Side-chain changes in a nanobody against cyclohexyl-isocyanide hydratase

Target, cyclohexyl-isocyanide hydratase from Paenibacillus: MRIAIVVFDGMTLLDATGFYDVMYRLNRIEQHRKVSFELCGMKPSIKDEQGVRVEVDKVRPDLSTYDALYIPGGFGTRYLRYDEEFVGWLRIAEKVKFKIAVSTGSLLLGAAGFLKCKRATIDPNHLDLLKPYCSEVLSSHLVKDQEVITAGGISASIDVGLYLVHLLSGDEVLDEVKQLLDYPFEMEEVVEFQ

Starting nanobody: QVQLVETGGGLVQAGGSLRLSCAASGSTSNILFQGWFRQAPGKEREFVATIISENGKTYYADSVKGRFTISRDNGKNMVYLQMHSLKPEDTAIYYCAAEVQSVRNPFASREYWGQGTQVTVSS

Modelled complex:
């Protein structure tokens, strides 16, 4: 599975790195690289919302070549959801199987049209903002509607990573990844639609 | 709390022009973004244009670029959508929207909507 981790100015760094670390540990457990992942953005370097500089692995790649799209949150999503150059780039991923967002990253999935006729969630401080983009906004921690996965909250990037481990490799591998992270929590308020 | 009222909708022939206005009232000092969405019959609501309160930067949907212009009058708490070269595909209810930062939680915001105004473009 080849994953595009979208990065942009004003993202929350934890939203990207939490997911990244879970995917890295999945690969360590399974001995064969189960997933590959690249930082994808619109320019060679971006700054997170606190000014941390991040170098981008792929500048404006063809997103249609990936199996999954992962979008972190951050204040930058408020501007980028209106930026037709950025949103147009995301729309290239229309046929990508998995579309995943955490926190306010759901706004970027919505702006690209990927939440059309879907139920979804977003950071609980911004529930109203998601309403124009999807058929129903739920306040659940994680919502899966077909192959679209959205989760809210600051810690959601680790939970979404663990949820994807469950989907790709099953619960025994999930338990092993949780053990490597010393992750003591059980994920609650997960809602799935076929 | 913010209240938004749209005016200026109506019936116009293809190629014509309209100007929509959105008056904002209430606690308007914390508006971050103000703009326009539209909803045609049987379709989902879609983005049209927005303007950032702090710096005046504008954004447009590709379907309206070059034809529509968003502007604001800070002194009157008014936002305008000037529409030119109207097409039958522009027929929709046009909604004014505003993202307003929460006073009590600077990491939260809410979105307020007007009642909508009908724009009908006849062929």
């Amino acid at each position: 599975m080849r994953i595009a981790i979208v990065v942009f100015d004003g993202m929350t760094l934890l939203d990207a790195t939490g997911f990244y670390d879970v995917m890295y540990r999945l690969n360590r457990i399974e001995q064969h690289r189960k997933v590959s992942f690249e930082l994808c953005g619109m320019k060679p370097s971006i700054k997170d919302e606190q000014g941390v500089r991040v170098e981008v692995d792929k500048v404006r790649p063809d997103l249609s070549t990936y199996d999954a799209l992962y979008i972190p949150g951050g204040f930058g999503t408020r501007y980028l959801r209106y930026d037709e150059e950025f949103v147009g780039w995301l729309r290239i991923a229309e046929k990508v199987k998995f579309k995943i967002a955490v926190s306010t990253g759901s706004l970027l999935l919505g702006a690209a049209g990927f939440l059309k006729c879907k139920r979804a969630t977003i950071d609980p401080n911004h529930l109203d903002l998601l309403k124009p983009y999807c058929s129903e906004v739920l306040s659940s921690h994680l919502v899966k509607d077909q192959e679209v996965i959205t989760a809210g909250g600051i810690s959601a990037s680790i939970d979404v990573g663990l949820y994807l481990v469950h989907l790709l490799s099953g619960d025994e591998v999930l338990d092993e990844v949780k053990q490597l992270l010393d992750y003591p929590f059980e994920m609650e308020e997960v809602v799935e639609f076929q | 709390q913010v209240q938004l009222v749209e005016t200026g909708g109506g019936l116009v022939q293809a190629g014509g022009s309209l100007r929509l206005s959105c008056a904002a009232s209430g606690s308007t000092s914390n508006i971050l973004f103000q703009g326009w969405f539209r909803q045609a019959p049987g379709k989902e609501r879609e983005f049209v244009a927005t303007i950032i309160s702090e710096n005046g930067k504008t954004y447009y949907a590709d379907s309206v670029k070059g034809r529509f212009t968003i502007s604001r009058d800070n002194g009157k708490n008014m936002v305008y959508l000037q529409m030119h070269s109207l097409k039958p595909e522009d027929t929709a209810i046009y909604y004014c929207a505003a993202e307003v930062q929460s006073v009590r939680n600077p990491f939260a915001s809410r979105e307020y909507w007007g009642q909508g105004t009908q724009v009908t473009v006849s062929s």

The site was largely helical. One part of it offered the aromatic rings of Phe75, Tyr79 and Tyr82, the positive Arg78 and Arg81, and the acidic Asp83 and Glu84. Another held Asn125, His126, Asp128, Leu129 and Pro132. The nanobody met the tyrosines with CDR1, CDR2 and framework residues, while CDR3 reached the arginines and the second part.

Residues are numbered sequentially along each chain, not by an antibody scheme, and every change was made in the nanobody. All structures and outcomes were computed, and none was confirmed by experiment.

The first design changed phenylalanine 33 to asparagine and arginine 110 to serine, and it ranked higher than the start. In CDR1, Phe33 had rested against the target's Arg78, Tyr79 and Tyr82, whereas Asn33 only grazed that area. In CDR3, Ser110 gave up a salt bridge to the target's Asp128. The nanobody's Glu99 gained close contact with target Arg78, so smaller side chains may have let the loops settle differently. This became the running best.

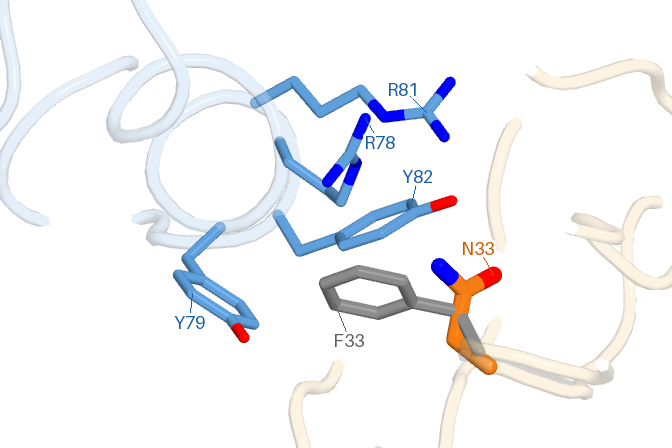
Phenylalanine 33 to asparagine near target Arg78, Tyr79, Arg81 and Tyr82, with the old side chain gray, the new one orange and target residues blue. Dashes in these pictures mark polar contacts in a single prediction; some don't hold up in repeat predictions, and the text doesn't count them.

Changing asparagine 33 to isoleucine and asparagine 55 to aspartate gave a design that ranked lower. Ile33 leaned on the target's Arg78, and position 55 in CDR2 had no lasting contact either way. The framework's Glu44 and Trp113 lost hold of target Lys116 and Pro132, suggesting that a local gain came with a costly shift elsewhere.

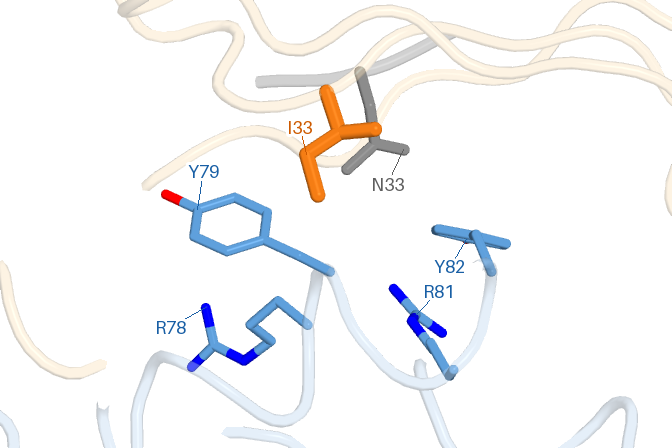
Asparagine 33 to isoleucine, with target Arg78, Tyr79, Arg81 and Tyr82.

With asparagine 33 to aspartate and serine 109 to tyrosine, computed binding went far down, and the nanobody could not be placed reliably. Ser109 in CDR3 had shared a backbone-to-backbone hydrogen bond with the target's Asn125. A large ring might crowd so close an approach, though the new charge at 33 could also have been responsible.

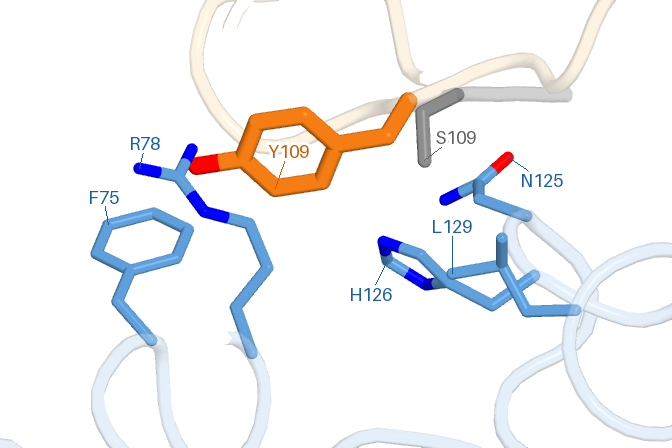
Serine 109 to tyrosine, with target Phe75, Arg78, Asn125, His126 and Leu129.

The next design paired threonine 50 to leucine with glutamate 99 to asparagine and ranked far worse, with no dependable binding mode. Thr50 in CDR2 had touched the target's Tyr82. Glu99 had formed salt bridges with target Arg78 and Arg81, which a shorter, neutral amide cannot replace.

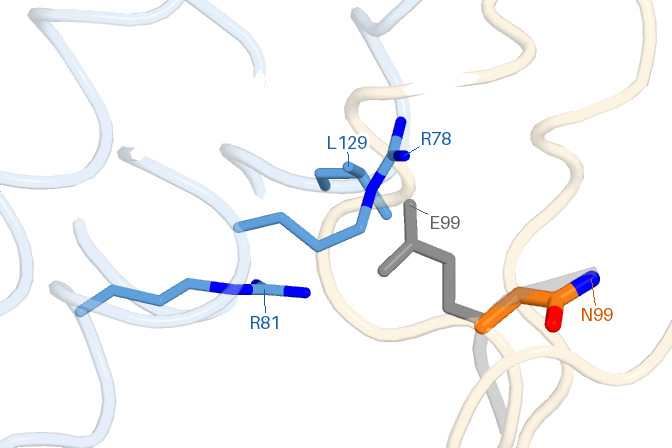
Glutamate 99 to asparagine, overlaid on the earlier pose, with target Arg78, Arg81 and Leu129.

Isoleucine 52 to leucine, together with tyrosine 59 to asparagine, ranked much lower and left the docking uncertain. In CDR2, Ile52 had lain against the target's Tyr79, and Tyr59 against Tyr82 and Asp83. Removing a broad ring and moving a branch point may have spoiled the fit around both target tyrosines.

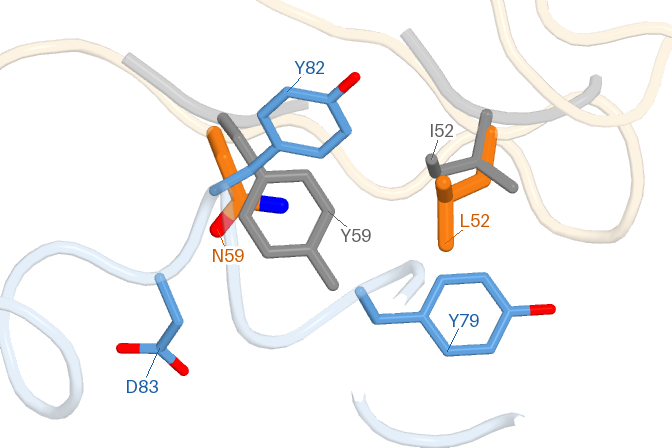
Tyrosine 59 to asparagine and isoleucine 52 to leucine, with target Tyr79, Tyr82 and Asp83.

Computed binding fell steeply with threonine 50 to tyrosine and glutamate 111 to tryptophan. The old residues had met the target's Tyr82 and Leu129, respectively. No trustworthy complex emerged, so crowding by one or both large rings was only a plausible explanation.

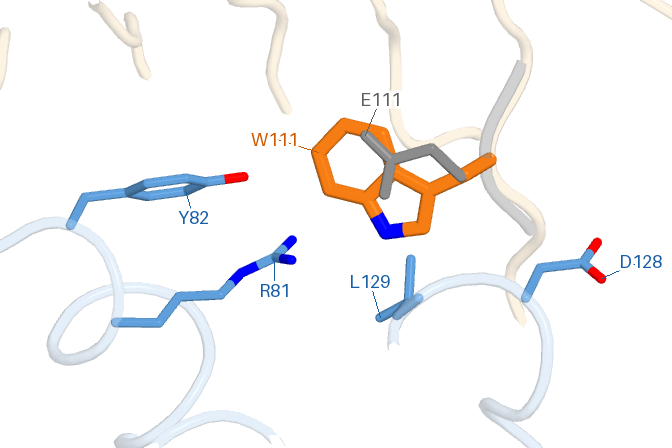
Glutamate 111 to tryptophan, overlaid on the earlier pose, with target Arg81, Tyr82, Asp128 and Leu129.

A design combining tyrosine 59 to phenylalanine with glutamate 99 to asparagine ranked far lower, without a settled orientation. Position 59 kept its ring and shed only a hydroxyl, while position 99 again lost the charge that paired with the target's arginines. That loss was the likelier cause, although it was never tested alone.

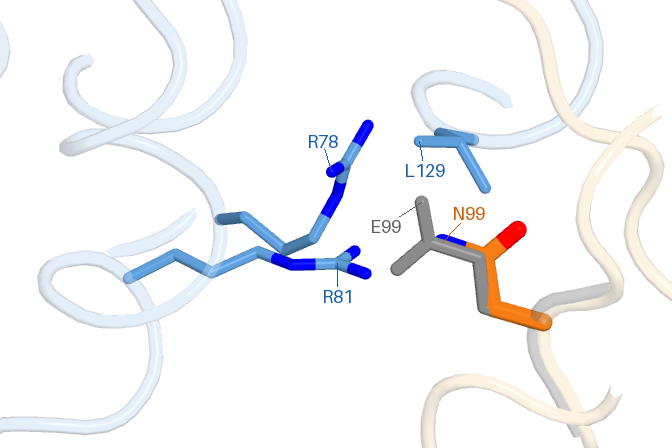
Glutamate 99 to asparagine, superimposed on the earlier pose, with target Arg78, Arg81 and Leu129.

When phenylalanine 107 to histidine accompanied serine 109 to tyrosine, the design ranked much worse and its position was unresolved. Phe107 in CDR3 had pressed against the target's Phe75 and made a backbone hydrogen bond to His126. Histidine is a more polar partner for that ring, and Tyr109 again put bulk where the two backbones had met.

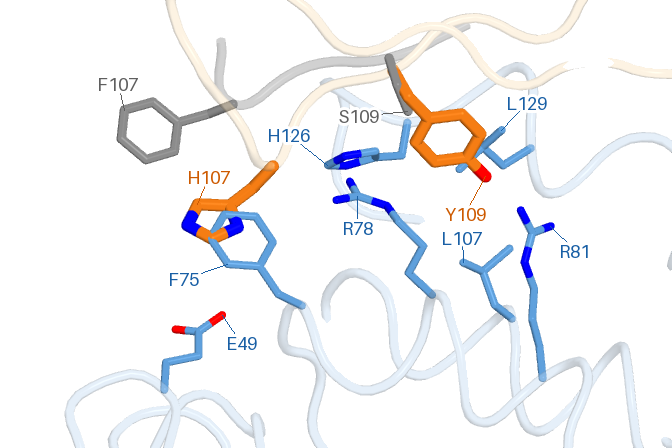
Serine 109 to tyrosine and phenylalanine 107 to histidine, overlaid on the earlier pose, with target residues including Phe75, Arg78, His126 and Leu129.

Threonine 50 to asparagine plus tyrosine 59 to histidine ranked lower. Both new side chains still touched the target's Tyr82, but His59 no longer reached Asp83. The smaller ring may have covered this patch less well.

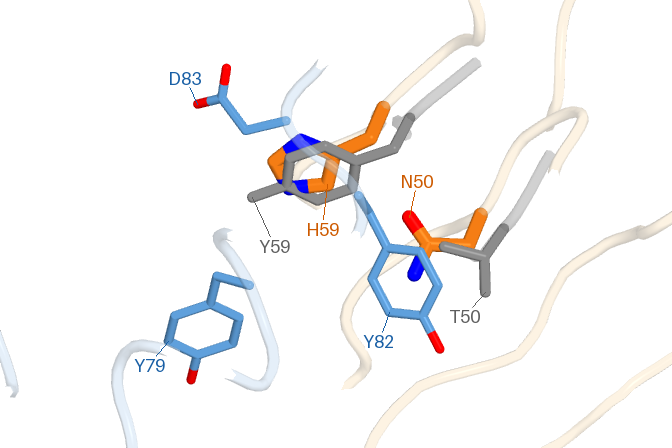
Tyrosine 59 to histidine and threonine 50 to asparagine, with target Tyr79, Tyr82 and Asp83.

Computed binding went up with isoleucine 52 to alanine and asparagine 55 to aspartate. Ala52 kept the contact with the target's Tyr79, while Asp55 found no stable partner. The nanobody's Leu32 gained a backbone hydrogen bond to Tyr79, and Asn33 now lay against that ring too. Trimming position 52 probably let CDR1 move closer, though a contribution from Asp55 could not be excluded. Both changes entered the running best.

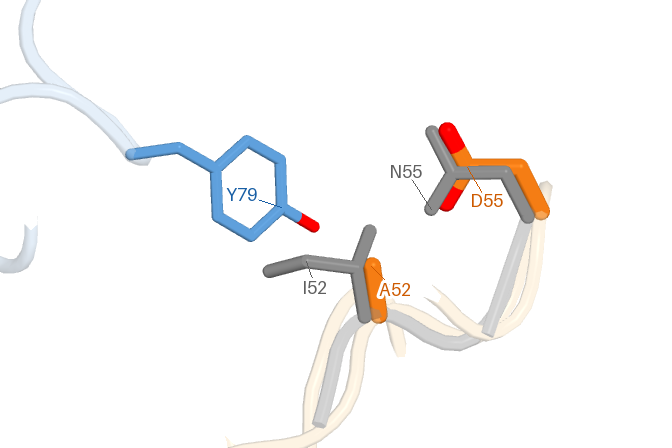
Isoleucine 52 to alanine and asparagine 55 to aspartate, with target Tyr79.

The design carrying phenylalanine 107 to asparagine and serine 109 to glutamine ranked far worse and gave no credible complex. A small amide would poorly replace the aromatic contact with the target's Phe75, and the longer Gln109 might have disturbed the backbone pairing with Asn125.

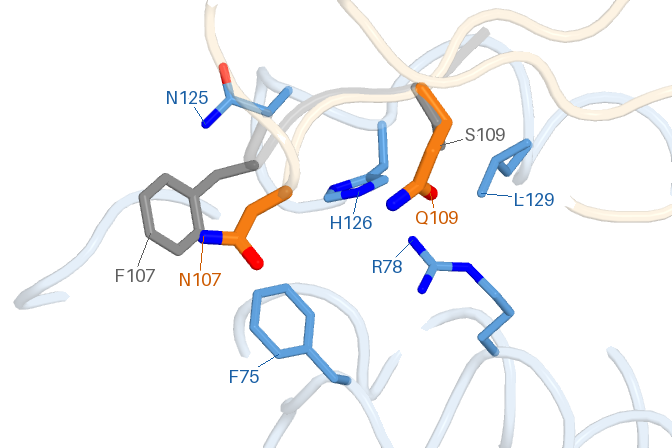
Phenylalanine 107 to asparagine and serine 109 to glutamine, overlaid on the earlier pose, with target Phe75, Arg78, Asn125, His126 and Leu129.

Asparagine 33 to methionine with alanine 108 to serine sent computed binding sharply down, leaving the placement in doubt. In the running best, Asn33 hydrogen-bonded to the target's Tyr79, a role that methionine fills poorly. Ala108 in CDR3 had sat against target Asn125, where an added hydroxyl may also have been unwelcome.

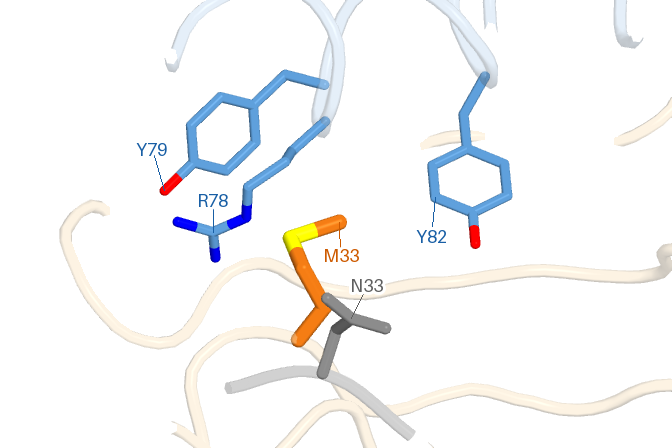
Asparagine 33 to methionine, with target Arg78, Tyr79 and Tyr82.

Threonine 50 to asparagine, this time with glutamate 111 to methionine, ranked better. Asn50 stayed against the target's Tyr82, and Met111 touched Asp128 and Leu129 as the glutamate had. The nanobody's Ser110 also gained contact with Asp128. Methionine plausibly helped by removing a negative charge beside that aspartate and offering the leucine a flexible, nonpolar neighbor, though its effect was not isolated. This design became the running best.

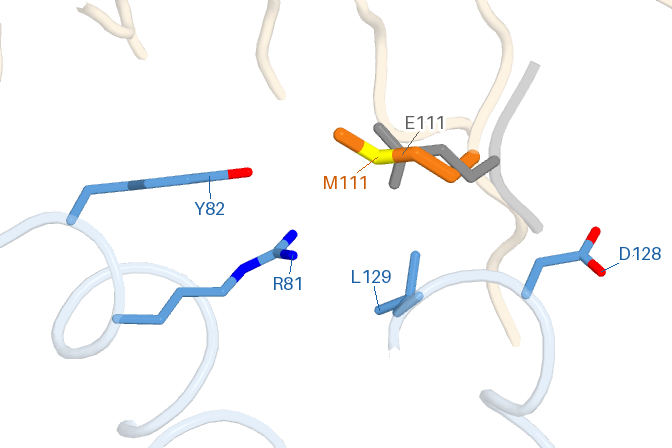
Glutamate 111 to methionine, with target Arg81, Tyr82, Asp128 and Leu129.

Tyrosine 59 to asparagine and phenylalanine 107 to leucine together ranked far lower. Tyr59 had by now spanned the target's Tyr79 and Tyr82, but Asn59 reached only Tyr82. Leu107 kept the backbone hydrogen bond to target His126 yet lost Phe75, and the nanobody's Leu32 and Asn33 lost their interactions with Tyr79. The rings apparently supplied a reach that smaller side chains lacked.

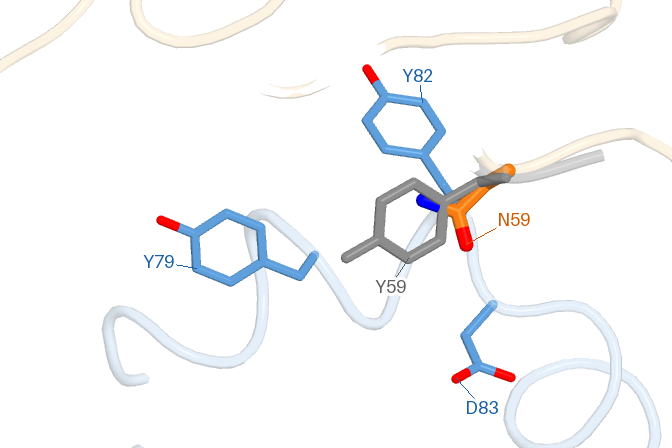
Tyrosine 59 to asparagine, with target Tyr79, Tyr82 and Asp83.

A design with asparagine 50 to aspartate and asparagine 105 to glutamine ranked much worse, and no reliable arrangement was found. Asp50 would put a charge against the target's Tyr82. Gln105 lengthened a CDR3 side chain that had hydrogen-bonded to target Asn125, perhaps upsetting that geometry.

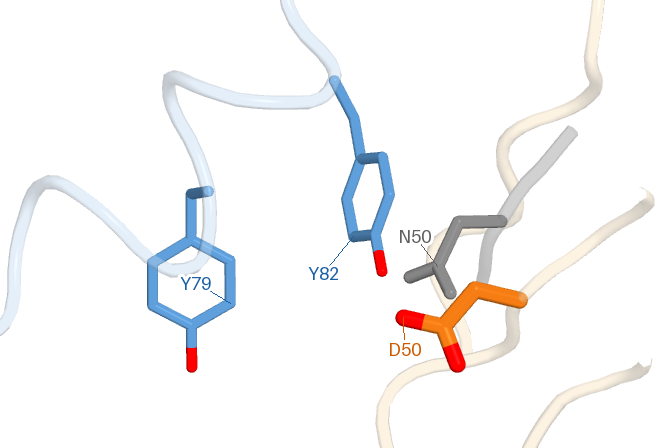
Asparagine 50 to aspartate, with target Tyr79 and Tyr82.

The best design overall carried Asn33, Asn50, Ala52, Asp55, Ser110 and Met111. It ranked far higher than the start, and its interface was predicted with confidence.

Final nanobody: QVQLVETGGGLVQAGGSLRLSCAASGSTSNILNQGWFRQAPGKEREFVANIASEDGKTYYADSVKGRFTISRDNGKNMVYLQMHSLKPEDTAIYYCAAEVQSVRNPFASSMYWGQGTQVTVSS

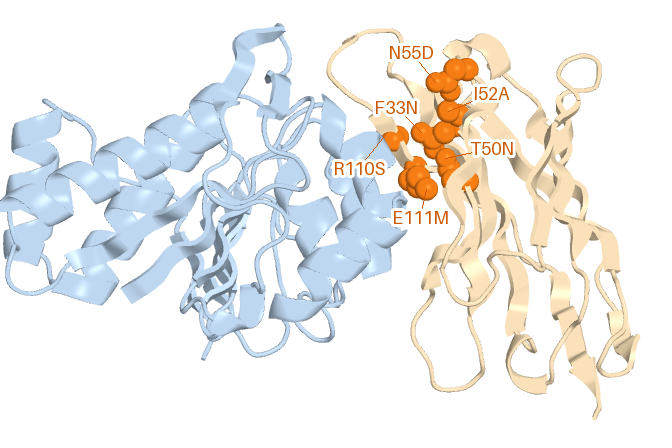
The whole final complex, with the target pale blue, the nanobody pale orange and side chains that differ from the start as orange spheres.

Because changes came in pairs, the lessons for single positions remained inferences. Around the target's Tyr79 and Tyr82, the predictions favored compact, neutral nanobody residues, namely Asn33, Asn50 and Ala52, alongside the broad ring of Tyr59 and the framework's Phe37 and Phe47. In CDR3, they favored a negative Glu99 for target Arg78 and Arg81, and an aromatic Phe107 for target Phe75. They also favored Asn105, Ala108 and Ser109 close to target Asn125, and the uncharged Ser110 and Met111 facing target Asp128 and Leu129.

The changes to avoid, by these predictions, were large hydrophobic groups or negative charge at nanobody positions 33 and 50, extra bulk at 109, tryptophan at 111, loss of the charge at 99, and replacement of Tyr59 or Phe107.